The fibronectin type-III domain of human ephrin type-A receptor 4 poses a mixed chemical problem. Its strands and loops place small hydrophobic side chains among polar and charged groups, so an antibody must cover the former while replacing the hydrogen bonds that the latter make with water.

Target: PPSAPLNLISNVNETSVNLEWSSPQNTGGRQDISYNVVCKKCGAGDPSKCRPCGSGVHYTPQQNGLKTTKVSITDLLAHTNYTFEIWAVNGVSKYNPNPDQSVSVTVTTNQA

Starting antibody Fv: VH: QVQLVQSGAEVKKPGASVKVSCKAFGYTFTKHFMHWVRQAPGQGLEWVGWINPETDRTNYAQKFQGRVTMTRDTSISTAYMELSRLRSDDTAVYYCARIEGTTTNYHFAGYWGQGTMVTVSS VL: DIQMTQSPSSVSASVGDRVTIACRASQSVNNNLNWYQQRPGKAPQLLIYAAKKLQSGVPSRFSGSGSGTDFTLTINSLQPEDFATYYCQQTLNSRFTFGGGTKLEIK

Numbering is sequential along each chain. All structures and outcomes here are computed predictions, not laboratory measurements.

## Round 1: Heavy-chain 103 and 107

Mutating heavy-chain Thr103 to Val and His107 to Asn leaves predicted binding about the same. Both positions keep their hydrogen bonds to the target backbone, at Ser104 and Leu8 respectively, although asparagine lacks histidine's contact with target Ile9. The starting design remains the running best.

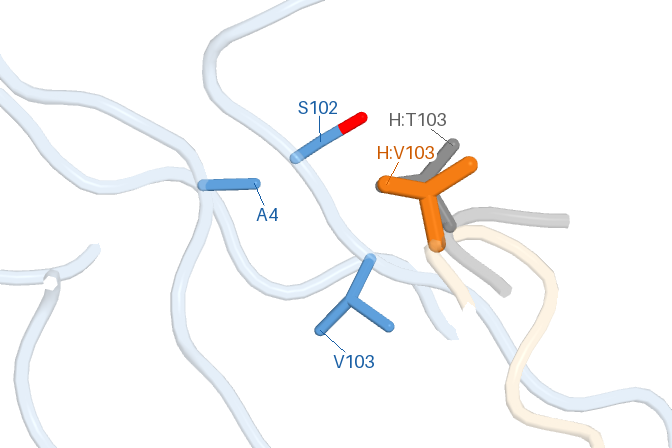
Heavy-chain Thr103 (gray) to Val (orange), with target Ala4, Ser102 and Val103 in blue. Each close-up shows one of several predicted models, with close polar atoms joined by dashes; the text counts only contacts that most of the models share.

## Round 2: CDR-H3 and CDR-L1

Heavy-chain Thr103 to Val, Asn105 to Gly and His107 to Asn, plus light-chain Asn32 to Tyr, are predicted to boost binding. Glycine retains backbone pairing with target Ser104 but gives up packing against target Val105 and Thr106 and a hydrogen bond to the latter's backbone. The tyrosine takes over those contacts. This handover may explain the gain, though neither mutation is tested alone. All four carry forward.

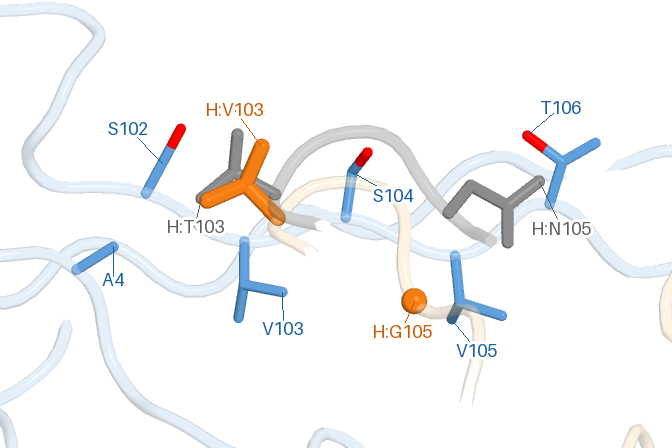
Heavy-chain Asn105 to Gly and Thr103 to Val, near target Ser104, Val105 and Thr106.

## Round 3: Heavy-chain 57 and 99

With heavy-chain Arg57 to Ser and Ile99 to Leu, the design slightly outperforms the running best in silico and replaces it. Serine trades a salt bridge to target Glu20 for a hydrogen bond and removes a positive charge beside target Lys70. Leucine adds packing against target Asn7 and Ile9. Reduced repulsion, closer packing or both could be responsible.

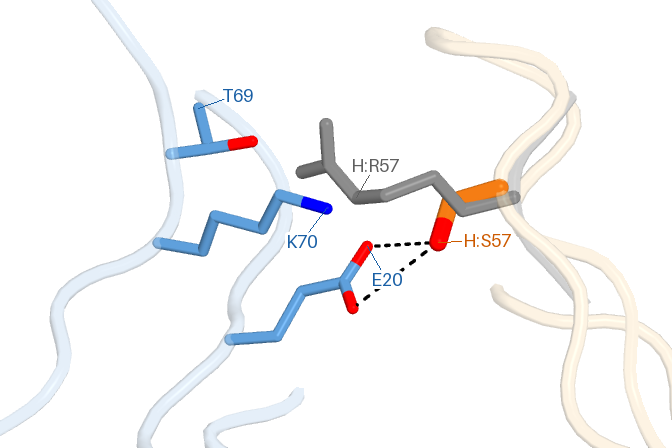
Heavy-chain Arg57 to Ser, with target Glu20, Thr69 and Lys70.

## Round 4: Heavy-chain 100

Heavy-chain Glu100 to Asp makes little predicted difference and is dropped. Either acid only grazes target Asn7, so shortening it probably costs little.

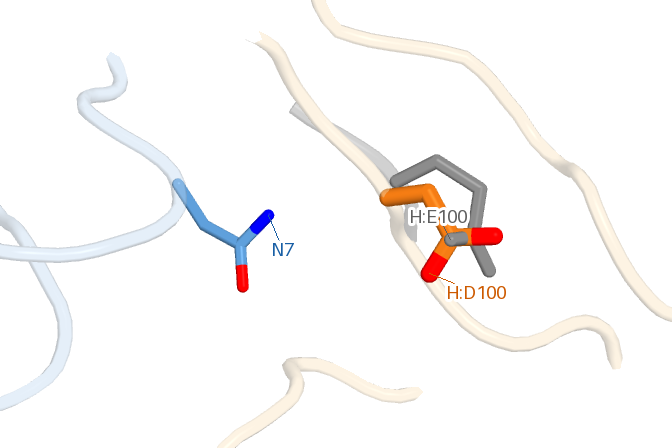
Heavy-chain Glu100 to Asp, beside target Asn7.

## Round 5: Heavy-chain 33 and 104

Heavy-chain Phe33 to Tyr and Thr104 to Gln roughly match the running best in silico. Tyrosine gains a hydrogen bond to target Glu20 while heavy-chain Asn52 loses its own, suggesting an even exchange. Glutamine, like threonine, stays peripheral. Neither is kept.

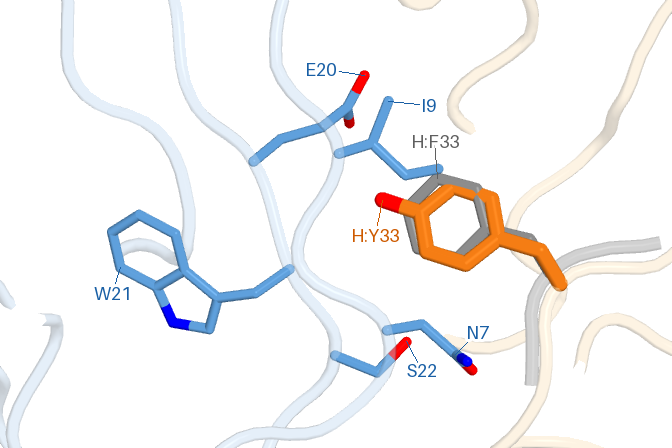
Heavy-chain Phe33 to Tyr, with target Asn7, Ile9, Glu20 and Trp21.

## Round 6: The heavy-chain loops and CDR-L1

Heavy-chain Phe33 to Asn, Trp50 to Tyr and Thr104 to His, with light-chain Asn30 to Ile, are predicted to impair binding severely. Losing the phenylalanine ring removes its packing against target Ile9, Glu20 and Trp21. The new tyrosine hydrogen-bonds to target Glu20, but heavy-chain Asn52 and Ser57 no longer do. Isoleucine exchanges hydrogen bonds to target Thr106 and Thr108 for packing. Any of these losses could contribute, and the set is discarded.

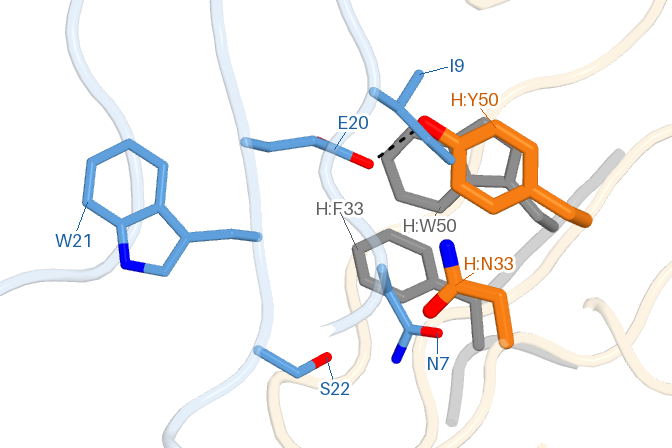
Heavy-chain Phe33 to Asn and Trp50 to Tyr, around target Asn7, Ile9, Glu20 and Trp21.

## Round 7: CDR-H3 and CDR-L1

Combining heavy-chain Val103 to Thr and Tyr106 to Arg with light-chain Asn30 to Thr and Tyr32 to Asn greatly underperforms in silico. Heavy-chain 103 loses its backbone pairing with target Ser104, light-chain 30 its hydrogen bond to target Thr108, and light-chain 32 its hold on target Val105 and Thr106. Heavy-chain 106 has no stable contact either way. Cumulative loosening along this target strand is a plausible cause. The running best stands.

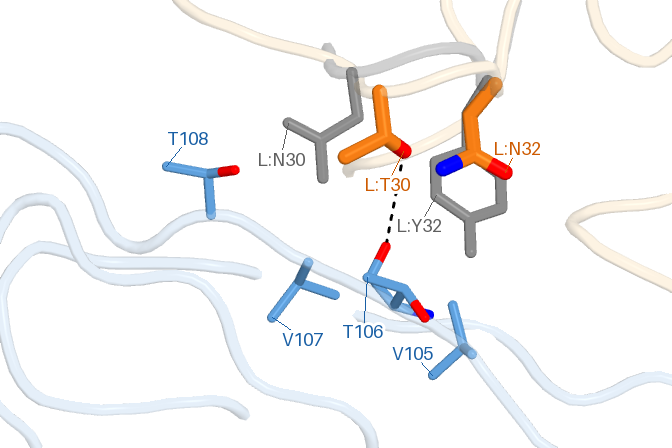
Light-chain Asn30 to Thr and Tyr32 to Asn, alongside target Val105 through Thr108.

## Round 8: Heavy-chain 50 and 52

Heavy-chain Trp50 to Leu and Asn52 to Tyr are predicted to diminish binding and are not retained. Tryptophan covers target Ile9 and Glu20, whereas leucine scarcely reaches Ile9. Tyrosine bonds to target Ser23 in place of Glu20, and CDR-H3 loses its backbone pairing with target Ser104. The new contacts apparently cannot compensate.

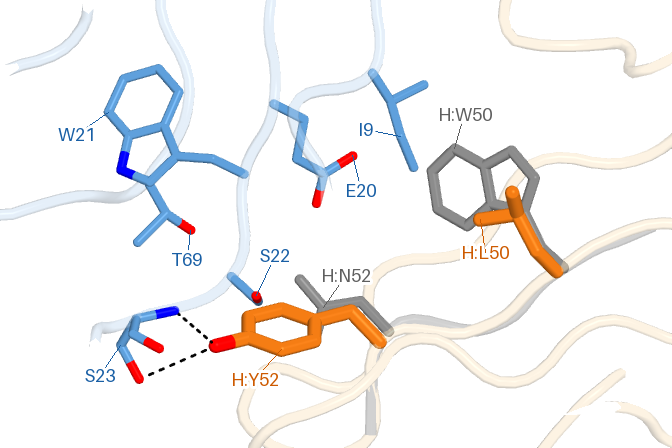
Heavy-chain Trp50 to Leu and Asn52 to Tyr, with target Ile9, Glu20, Ser22 and Ser23.

## Round 9: Heavy-chain 107

Heavy-chain Asn107 to Met underperforms in silico, so asparagine stays. Methionine rests against target Asn7 but loses the hydrogen bond to the backbone of target Leu8. Histidine and asparagine both make that bond, suggesting that this position needs a polar side chain.

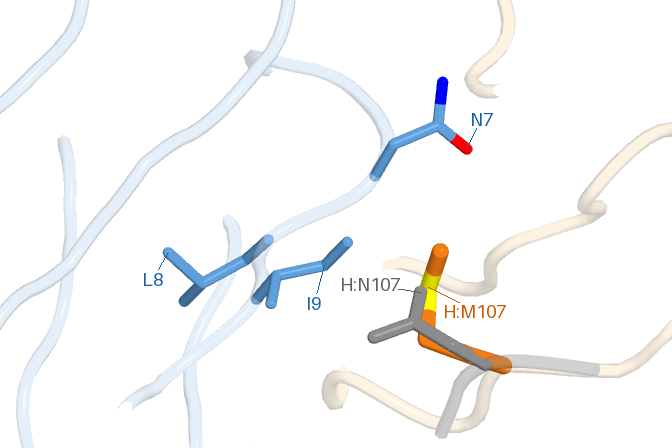
Heavy-chain Asn107 to Met, beside target Asn7, Leu8 and Ile9.

## Round 10: Heavy-chain 32

Heavy-chain His32 to Ser leaves modelled binding essentially unchanged and is set aside. Both residues merely brush target Asn7, which may explain the tolerance.

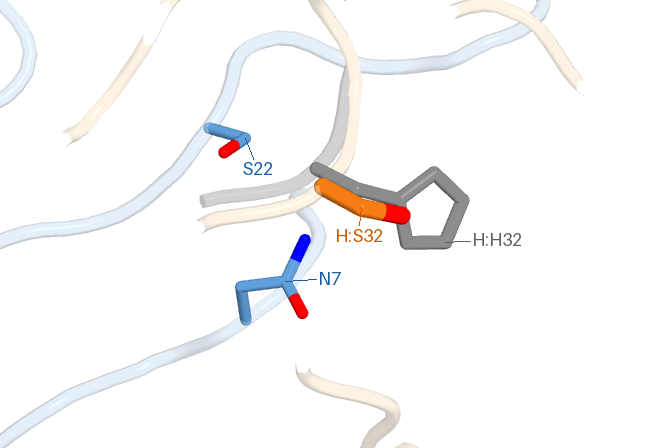
Heavy-chain His32 to Ser, near target Asn7 and Ser22.

## Round 11: Heavy-chain 99 and 104

Heavy-chain Leu99 to Gly and Thr104 to Val are predicted to impair binding. Glycine removes leucine's packing against target Asn7 and Ile9, valine loses a glancing contact, and CDR-H3 no longer pairs with target Ser104. An empty space and a looser loop are plausible causes, though the mutations' effects cannot be separated. Neither carries forward.

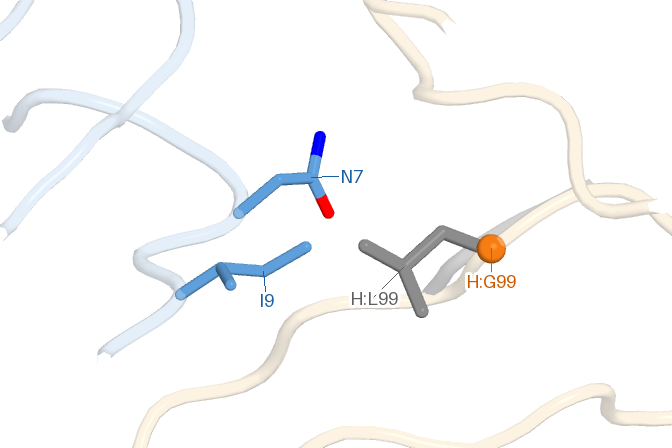
Heavy-chain Leu99 to Gly, with target Asn7 and Ile9.

## Round 12: Heavy-chain 103

Heavy-chain Val103 to Tyr is about neutral in silico. Backbone pairing with target Ser104 disappears, but the ring settles against target Ala4 and Leu6, perhaps offsetting the loss. Valine stays.

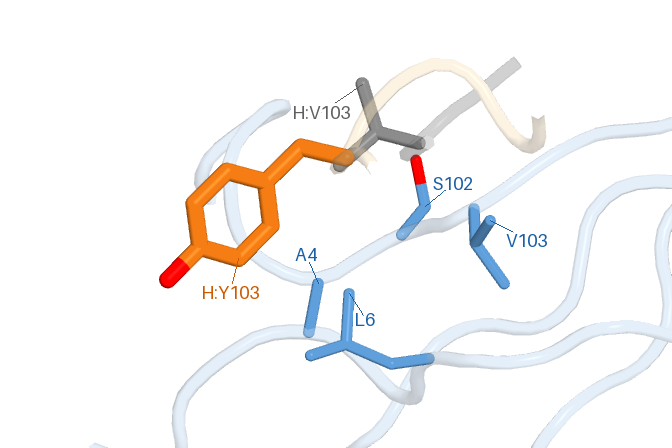
Heavy-chain Val103 to Tyr, near target Ala4 and Leu6.

## Round 13: CDR-H1 and CDR-L1

Heavy-chain Lys31 to Leu with light-chain Tyr32 to Val holds predicted binding level and is not adopted. Leucine, like lysine, engages the target loop around Ser23 and Gln25. Valine loses the tyrosine's contacts with target Val105 and Thr106. The contacts do not explain why that loss is tolerated.

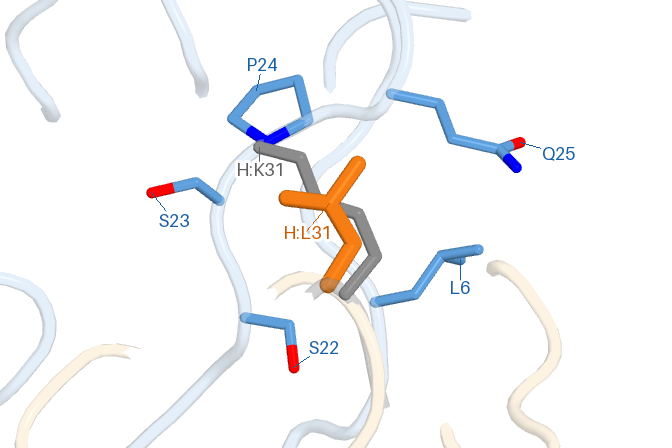
Heavy-chain Lys31 to Leu, beside target Leu6 and Ser22 through Gln25.

## Round 14: Light-chain 92

Light-chain Leu92 to Ala is predicted to improve binding slightly and joins the running best. Its backbone still hydrogen-bonds to target Ser10, while packing against target Val107 disappears. The larger side chain seems dispensable, but the contacts offer no clear reason for the gain.

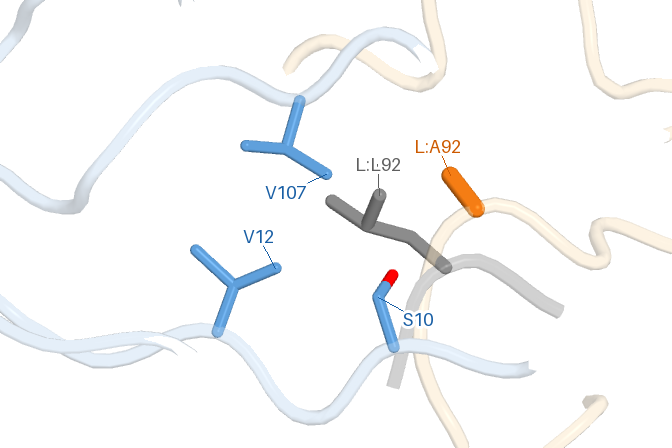
Light-chain Leu92 to Ala, with target Ser10, Val12 and Val107.

## The resulting design

The overall best comes from round 14 and far outperforms the start in silico. It carries heavy-chain Ser57, Leu99, Val103, Gly105 and Asn107, with light-chain Tyr32 and Ala92.

Final sequence: VH: QVQLVQSGAEVKKPGASVKVSCKAFGYTFTKHFMHWVRQAPGQGLEWVGWINPETDSTNYAQKFQGRVTMTRDTSISTAYMELSRLRSDDTAVYYCARLEGTVTGYNFAGYWGQGTMVTVSS VL: DIQMTQSPSSVSASVGDRVTIACRASQSVNNYLNWYQQRPGKAPQLLIYAAKKLQSGVPSRFSGSGSGTDFTLTINSLQPEDFATYYCQQTANSRFTFGGGTKLEIK

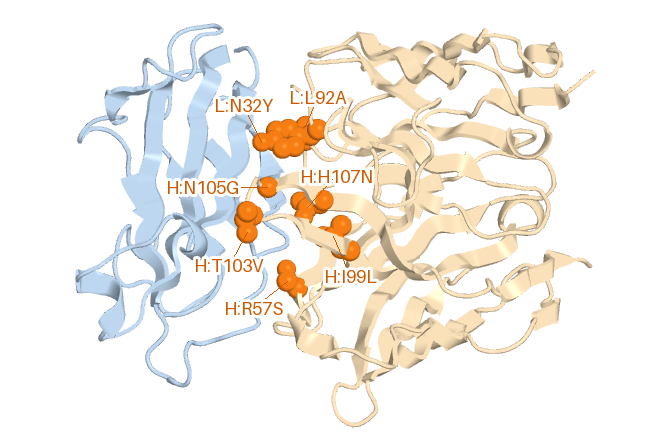
The final complex, with the target pale blue, the antibody pale orange and side chains that differ from the start as orange spheres.

## What this target wants

The predictions favor a hydrophobic center with polar partners around it. Aromatic heavy-chain residues at 33 and 50, plus leucine at 99, cover target Ile9 and its surroundings. Small polar side chains at heavy-chain 52, 55 and 57 hydrogen-bond to target Glu20 without placing positive charge near target Lys70. At heavy-chain 107, the preference is for a side chain that can bond to the backbone of target Leu8.

Elsewhere, backbone hydrogen bonds let small residues serve: heavy-chain Gly105 meets target Ser104, and light-chain Ala92 meets target Ser10. Light-chain Asn30 and Tyr32 engage target Thr106, although the tyrosine is replaceable in at least one combination.

The predictions argue against stripping bulk from the center, making heavy-chain 107 nonpolar, or loosening both chains' hold on the target strand from Ser104 to Thr108 at once.